Scientist: The target is a PaaI family thioesterase from Gammaproteobacteria, and the binder is a 94-residue minibinder.

Target sequence: MLPAIHGGVVGGFMEQAAALHLIAKMPQPVVPKTKNFSLDYLRPTRLRDTFAQCTLTRQGRQVANVSISAWQESRDTPCAIARAHFLIPEA

Starting design: QRSREALKNLLADLEEGPASITTSLSLDDDGDFVITMTIESDDGDSLELSVSLARAAFAAALEDADDDDSGTYTIDRDDIAEAFVRALAAARSQ

The predicted pose of the binder on its target:
């Protein structure tokens, strides 16, 4: 068993956090489909609780843009940041 | 359940106002990953929704990494998202 969280796990988690953020804000929740995801690693990650918060930066036709910041110890020192674009299926 | 009425109020605040969402990834005592959505209002009310992930899926992805340091792995995002969609729908129907 590996004691550390790989960066890809952090990335997958951040994409998931963005999708869940959108789902929570929908009156009729549907699973959004990722169109684009880009990620910048800022600090090494350890096998610890990891947290993310998201900002919905724009919602166009059926597309939503989400910014994600992730941290392990302090929100002020994120371990990664990301941007995601989603397609929101017809509700 | 009466706690789900509080969730309904928080979800209405999400549509109109100030409620915040924090998502977390943690390990439980059995070594399974847990994804938790925490919804908080400015007034201090909060609710948590959690989904456990099969440890075998995460462990296989971690062990299957070829150690190339790319960190590439796959969480089945649709299965997790669908669990939260069902949980939110159940809370709203209370």
């Amino acid at each position: 068993m590996l004691p550390a969280i790989h960066g890809g796990v952090v990335g997958g988690f951040m994409e998931q956090a963005a999708a869940l953020h959108l789902i929570a804000k929908m009156p009729q929740p549907v699973v959004p489909k990722t169109k684009n995801f880009s990620l910048d690693y800022l600090r090494p990650t350890r096998l610890r609780d990891t947290f993310a918060q998201c900002t919905l930066t724009r919602q166009g036709r059926q597309v939503a843009n989400v910014s994600i910041s992730a941290w392990q110890e302090s929100r002020d020192t994120p371990c990664a940041i990301a941007r995601a674009h989603f397609l929101i299926p017809e509700a | 359940q009466r706690s789900r009425e509080a969730l309904k109020n928080l979800l209405a605040d999400l549509e109109e106002g100030p409620a915040s969402i924090t998502t977390s990834l943690s390990l439980d005592d059995d070594g399974d990953f847990v994804i938790t959505m925490t919804i908080e209002s400015d007034d201090g009310d909060s609710l948590e929704l959690s989904v456990s992930l099969a440890r075998a899926a995460f462990a296989a992805a971690l062990e299957d990494a070829d150690d190339d340091d790319s960190g590439t792995y796959t969480i089945d995002r649709d299965d997790i998202a669908e669990a939260f969609v069902r949980a939110l729908a159940a809370a709203r129907s209370q």

How does the design sit?

Colleague: The structures and outcomes here all come from computational prediction, not measurement. The binder's first strand pairs with a target strand, with backbone hydrogen bonds from T23 to target A52 and from L25 to target T50. Its third helix lies along the target helix running from G8 to K25 and reaches the following loop, while its first helix meets target A24, K25 and P27.

Scientist: Taking that as the parent, what about L11A, L62G, G71I and F84S?

Colleague: This variant is predicted to be deleterious. F84 rested against target L20, which serine only grazes, and I71 gains contact with target G8. Position 62 stays off the target, but glycine may destabilize its helix. The parent stays.

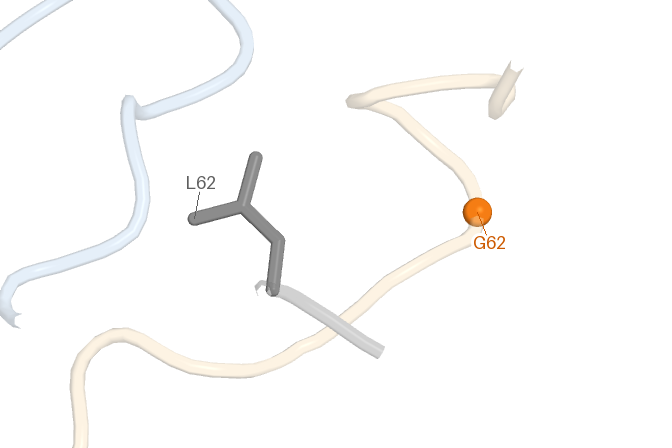
L62G, with the old binder overlaid on the new pose and no target residue near enough to draw; close-ups show old side chains gray, new ones orange and target residues blue. Each close-up shows one of several predicted models, with close polar atoms joined by dashes; only those that persist from model to model count as bonds in the text.

Scientist: And S20T, A81S and V85I?

Colleague: Together they are predicted to be beneficial, and become the parent. T20 just reaches target Q53. In the third helix, S81 keeps alanine's contact with target V31 and adds a hydrogen bond to target Q16, while the larger I85 adds target V30 to I23 and P29. Binder D78 also gains a salt bridge with target K33.

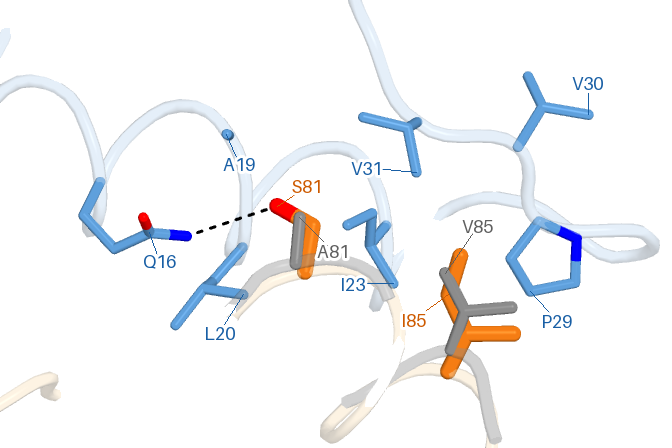
V85I and A81S with target Q16, I23, P29, V30 and V31.

Scientist: What do R2L, L14A, E15I and L62V do?

Colleague: The prediction is beneficial, so they carry forward. In the first helix, E15 only brushed target P27, whereas I15 lies against both P27 and K25, plausibly suiting their hydrocarbon portions. A14 gives up side-chain packing but retains the backbone hydrogen bond to target K25. V62 still meets target V9, and position 2 remains away from the interface.

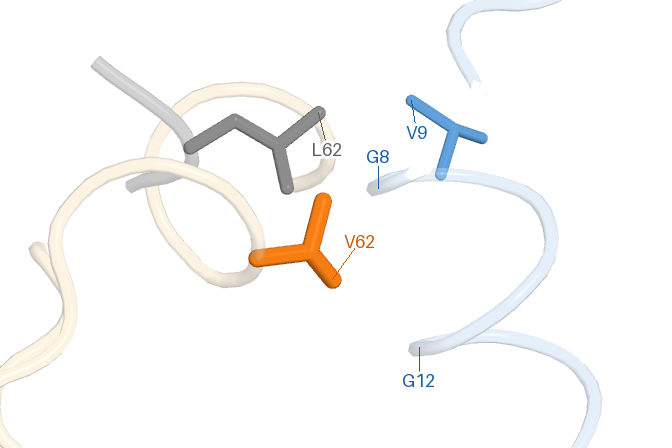
L62V with target G8, V9 and G12, the old binder overlaid on the new pose.

Scientist: How about I21P, F84Y and L88R?

Colleague: They are predicted to be strongly deleterious, so the parent stands. Proline loosens the first strand's hold on target H21 and K25, and may distort that strand. Y84 still meets target L20. R88 trades nonpolar contact with target I23 for hydrogen bonds to the target backbone, while binder R92 loses its bonds to target A24 and M26.

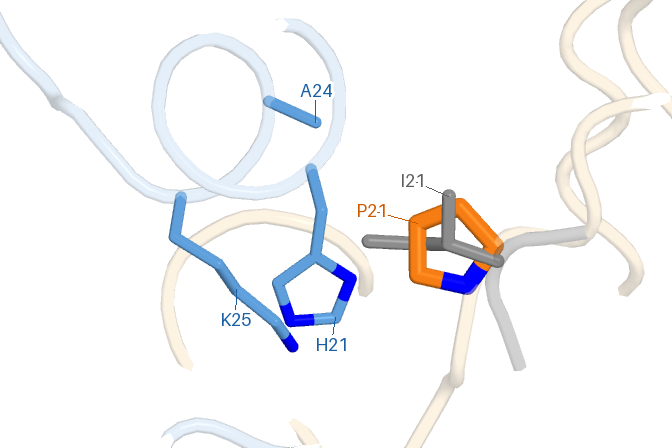
I21P with target H21, A24 and K25.

Scientist: What happens with D76L, R77M and E82R?

Colleague: This set is predicted to be beneficial and gives a new parent. In the third helix, position 77 exchanges a salt bridge with target E15 for methionine lying across target G12, E15 and Q16. Binder Y73 now hydrogen-bonds to that glutamate, and binder F58 reaches target G12. Glycine leaves the helix surface exposed, so nonpolar cover may suit it. Contacts at 76 and 82 are unchanged.

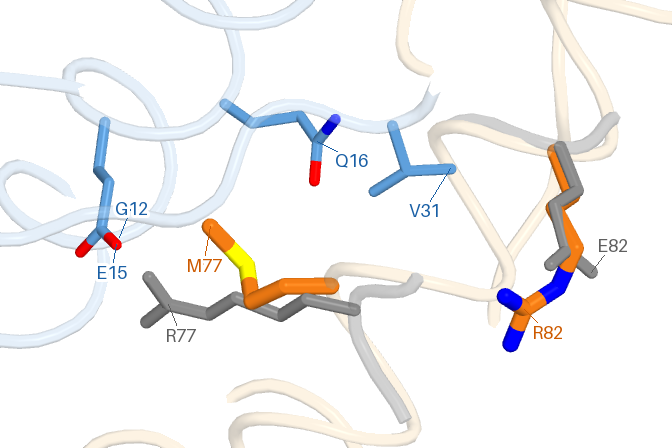
R77M and E82R with target G12, E15, Q16 and V31.

Scientist: And K8Q, E63L and Y73K?

Colleague: The predicted effect is neutral, and the parent is kept. K73 replaces tyrosine's packing and hydrogen bond with a salt bridge to target E15, giving up target G12. L63 settles against target H6 and G8, which glutamate did not, so gains and losses may cancel. Position 8 stays off the target.

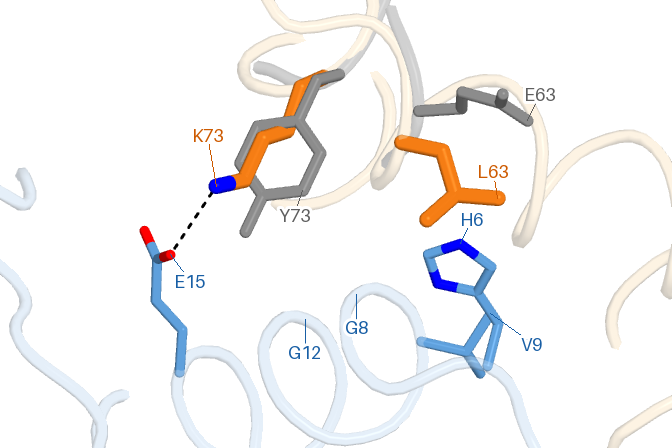
Y73K and E63L with target H6, G8, G12 and E15.

Scientist: What about Y73N, M77R and I85K?

Colleague: That combination is predicted to be deleterious and is dropped. N73 loses the target, and R77 replaces methionine's packing with a backbone hydrogen bond to target Q16. I85 spanned target I23, P29, V30 and V31, but lysine keeps only P29, probably a poor match for so nonpolar a patch.

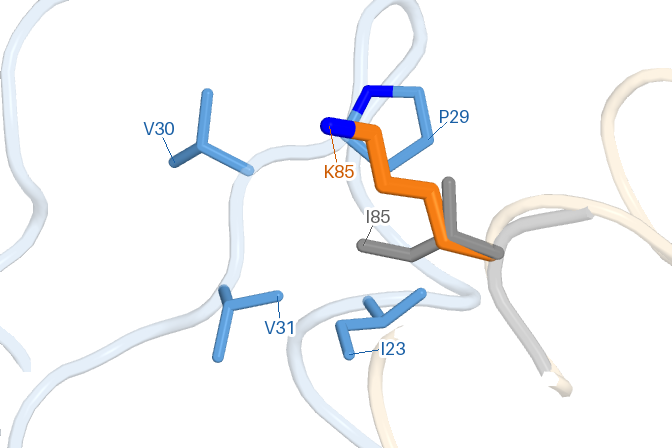
I85K with target I23, P29, V30 and V31.

Scientist: How do T23W, R55V and D78W fare?

Colleague: They are predicted to be highly deleterious, leaving the parent in place. W23 adds target L20, H21 and A52 to threonine's packing partners, but binder I15, I21 and T22 lose contacts, suggesting that the bulky ring displaces its neighbors. V55 lets go of target L47, and W78 forfeits the salt bridge to target K33.

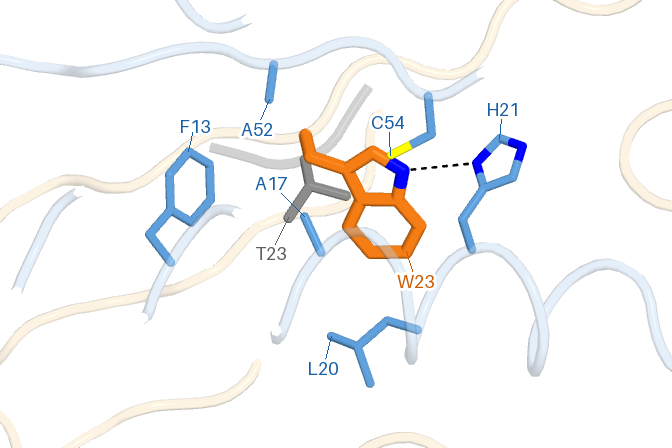
T23W with target F13, A17, L20, H21 and A52.

Scientist: And T23I, A59L and T74E?

Colleague: These are predicted to be beneficial and carry forward. Binder I23 preserves the strand pairing and the contacts with target F13 and A17, and adds target L20. It is branched like threonine but wholly nonpolar, which probably suits that pocket. In the second helix, L59 covers target H6 and V9, where alanine only skimmed V9. Position 74 makes no lasting contact.

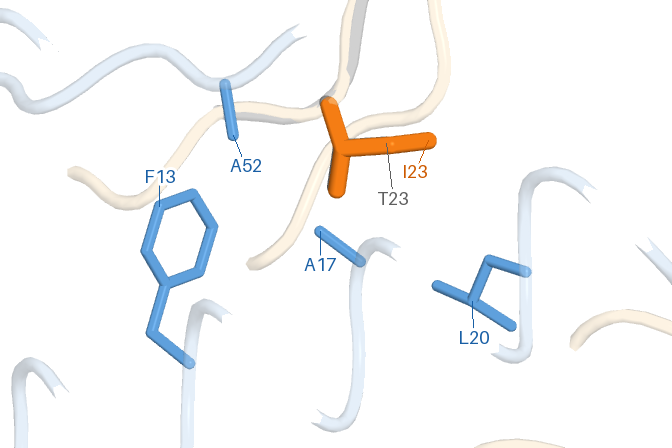
T23I with target F13, A17, L20 and A52.

Scientist: What follows from T22K, L59M, V62A and R92M?

Colleague: A deleterious effect is predicted, so the parent remains. K22 loses threonine's contacts with target F51 and Q53, and methionine cannot make R92's hydrogen bonds to the backbone of target A24, M26 and P27. Those losses seem likelier causes than M59 or A62, which keep their partners among target H6, G8 and V9.

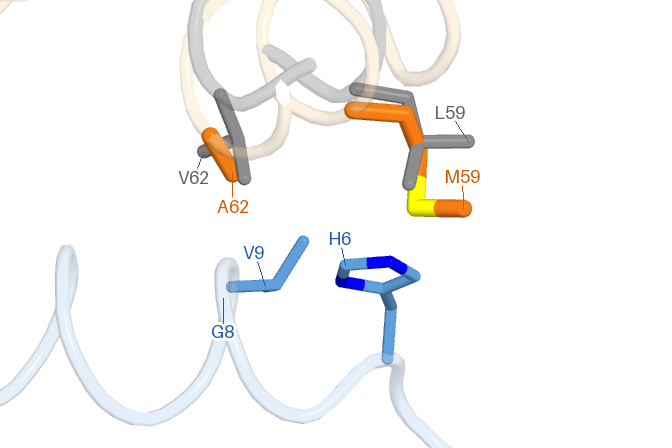
V62A and L59M with target H6, G8 and V9.

Scientist: What about A14L, L25V, Y73V and M77A?

Colleague: The variant is predicted to be strongly deleterious and is set aside. L14 regains target A24, and V25 keeps leucine's contacts with target F13 and T50. But the shorter V73 and A77 withdraw from target G12, E15 and, largely, Q16, which probably undermines the third helix's seating.

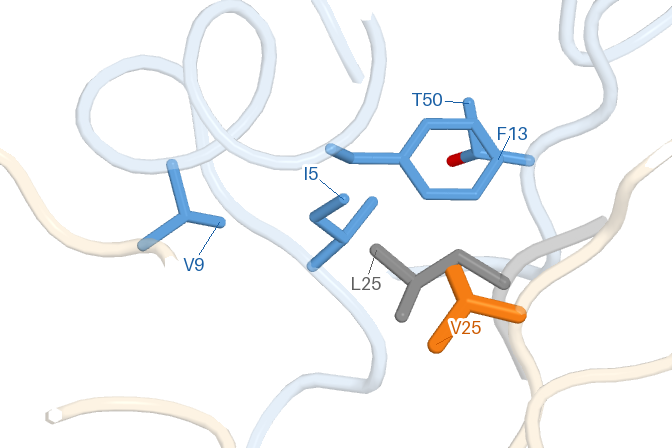
L25V with target V9, F13 and T50.

Scientist: And N9K, L53V and S70P?

Colleague: Their effect is predicted to be neutral. None of these positions holds the target before or after, and only minor contacts shift elsewhere. The parent is unchanged.

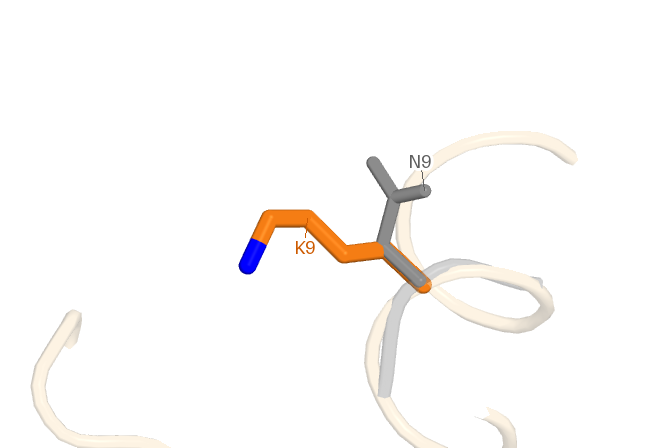
N9K, with no target residue near enough to draw.

Scientist: How about I23T, A57K and M77R?

Colleague: This is predicted to be deleterious and is not kept. Binder T23 loses target L20, and R77 swaps target G12 and Q16 for the E15 salt bridge. Position 57 stays clear of the target. Both reversions fit a preference for nonpolar packing, though their effects cannot be separated.

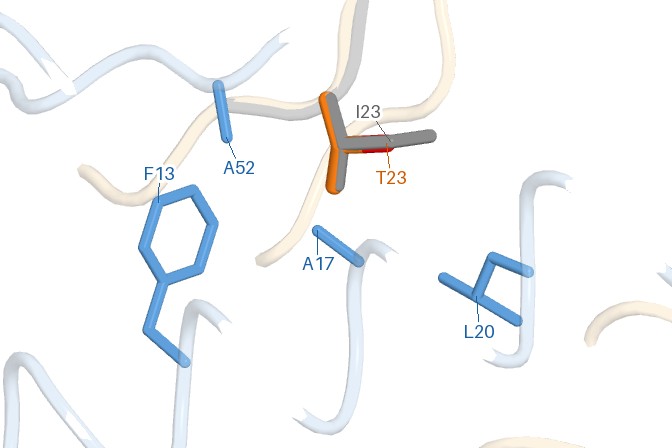
I23T with target F13, A17, L20 and A52.

Scientist: What do T22S, F84Y and L88A bring?

Colleague: The predicted result is severely deleterious, so the parent holds. Serine lacks only threonine's methyl group, yet loses target F51 and Q53, hydrogen bond included. Y84 shifts from target L20 to I23 and A24, while A88 no longer reaches target I23. Binder R92 also loses bonds, suggesting that the end of the third helix is unsettled.

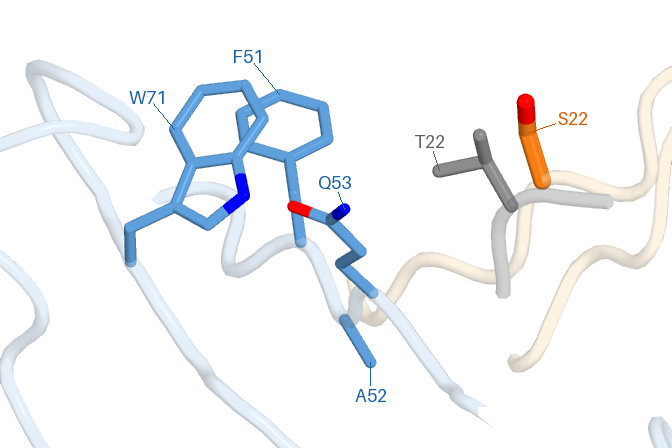
T22S with target F51, Q53 and W71.

Scientist: And F33L, M37I and E63D?

Colleague: They are predicted to be deleterious and are discarded. On the second strand, L33 falls short of target V9, and I37 keeps target L20 but loses A24. The original side chains probably supply needed reach. D63 loses only a faint contact with target H6.

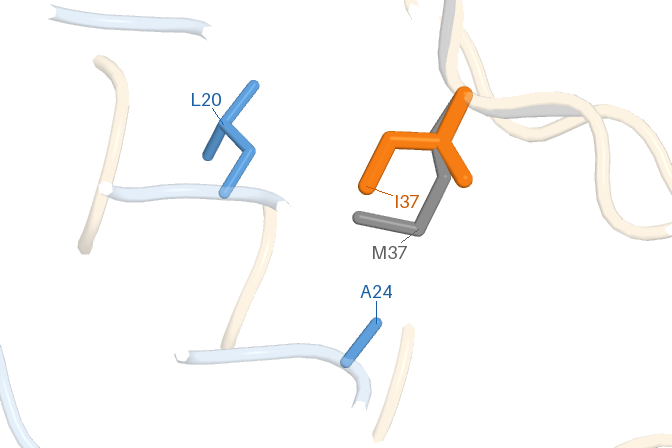
M37I with target L20 and A24.

Scientist: What about A14D, V62T, E63N and R92N?

Colleague: This variant is predicted to be strongly deleterious, and the parent stays. D14 loses the backbone hydrogen bond to target K25, and neighboring I15 loses its packing. N92 lacks arginine's bonds to the target backbone, probably being too short. T62 adds target V9 and N63 meets target H6 more firmly, apparently without compensating.

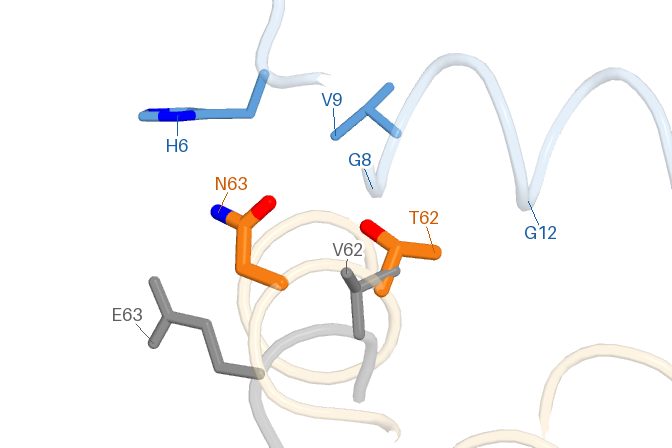
V62T and E63N with target H6, G8 and V9.

Scientist: How do I15E, E63T and D78I compare?

Colleague: They are predicted to be deleterious and are left behind. Binder E15 keeps target P27 but loses K25, despite their opposite charges. I78 trades the salt bridge with target K33 for a light touch on V31, while T63 gains firmer contact with target H6. The first two changes are the likelier costs.

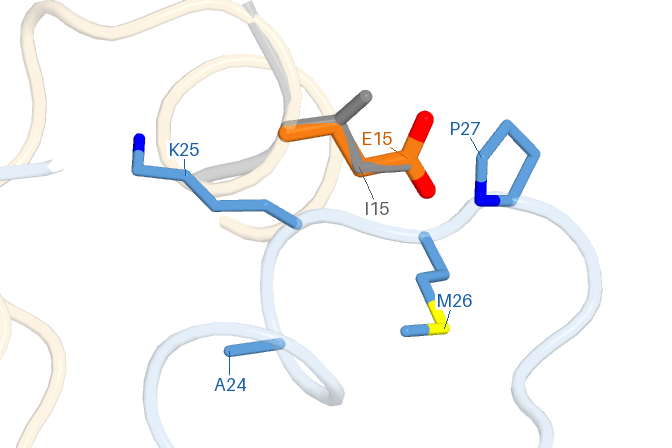
I15E with target K25 and P27.

Scientist: And S26Y, R55H and D78E?

Colleague: The set is predicted to be neutral, so it is not adopted. E78 preserves the salt bridge with target K33 and adds V31, suggesting that either acid serves. Y26 meets target D49 more fully than serine did, while H55 loses target L47.

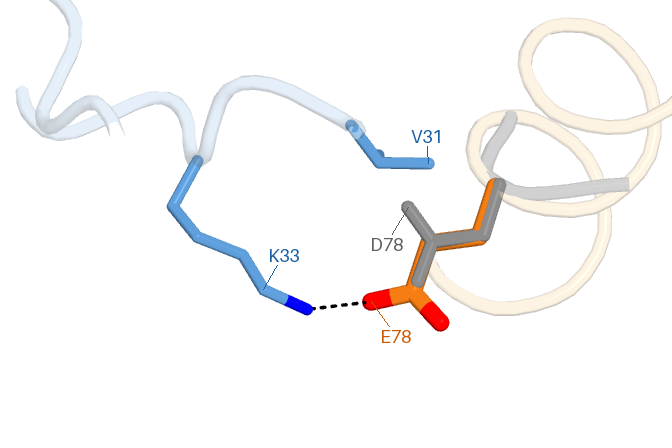
D78E with target V31 and K33.

Scientist: Which design is best overall?

Colleague: The parent carrying S20T, A81S, V85I, R2L, L14A, E15I, L62V, D76L, R77M, E82R, T23I, A59L and T74E. It is predicted to be far better than the start, with a confidently modelled interface.

Final design: QLSREALKNLLADAIEGPATITISLSLDDDGDFVITMTIESDDGDSLELSVSLARAAFLAAVEDADDDDSGTYEILMDDISRAFIRALAAARSQ

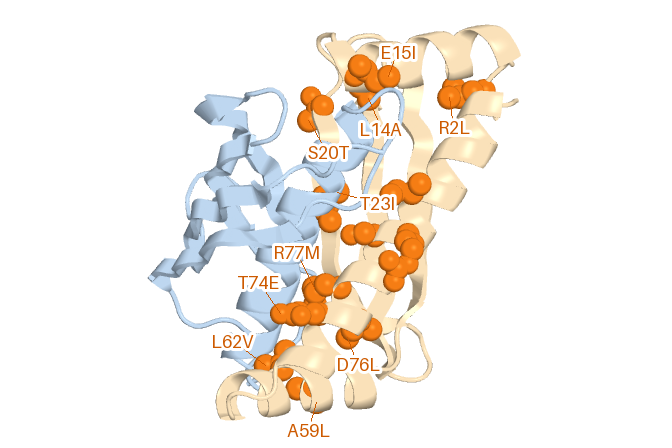
The final complex, with the target pale blue, the binder pale orange and side chains that differ from the start as orange spheres.

Scientist: So what does this target want from a binder?

Colleague: Substitutions came in groups, so individual credit is inferred. The predictions favor strand pairing with target T50 and A52, with binder T22 against target F51 and Q53, and binder I23 in the pocket of target F13, A17 and L20. They favor nonpolar cover along the target helix from binder F33, M37, L59, M77 and F84, and around its end and the following loop from binder I15, I21, I85 and L88, with a small alanine at 14.

The favored polar links are binder Y73 to target E15, where lysine may also serve, S81 to target Q16, an acid at 78 to target K33, and R92 to the target backbone. The predictions argue against proline at binder position 21, tryptophan at 23, tyrosine at 84, charge at 15, 77, 85 or 88, and shortening the side chains at 22, 77, 84, 88 or 92.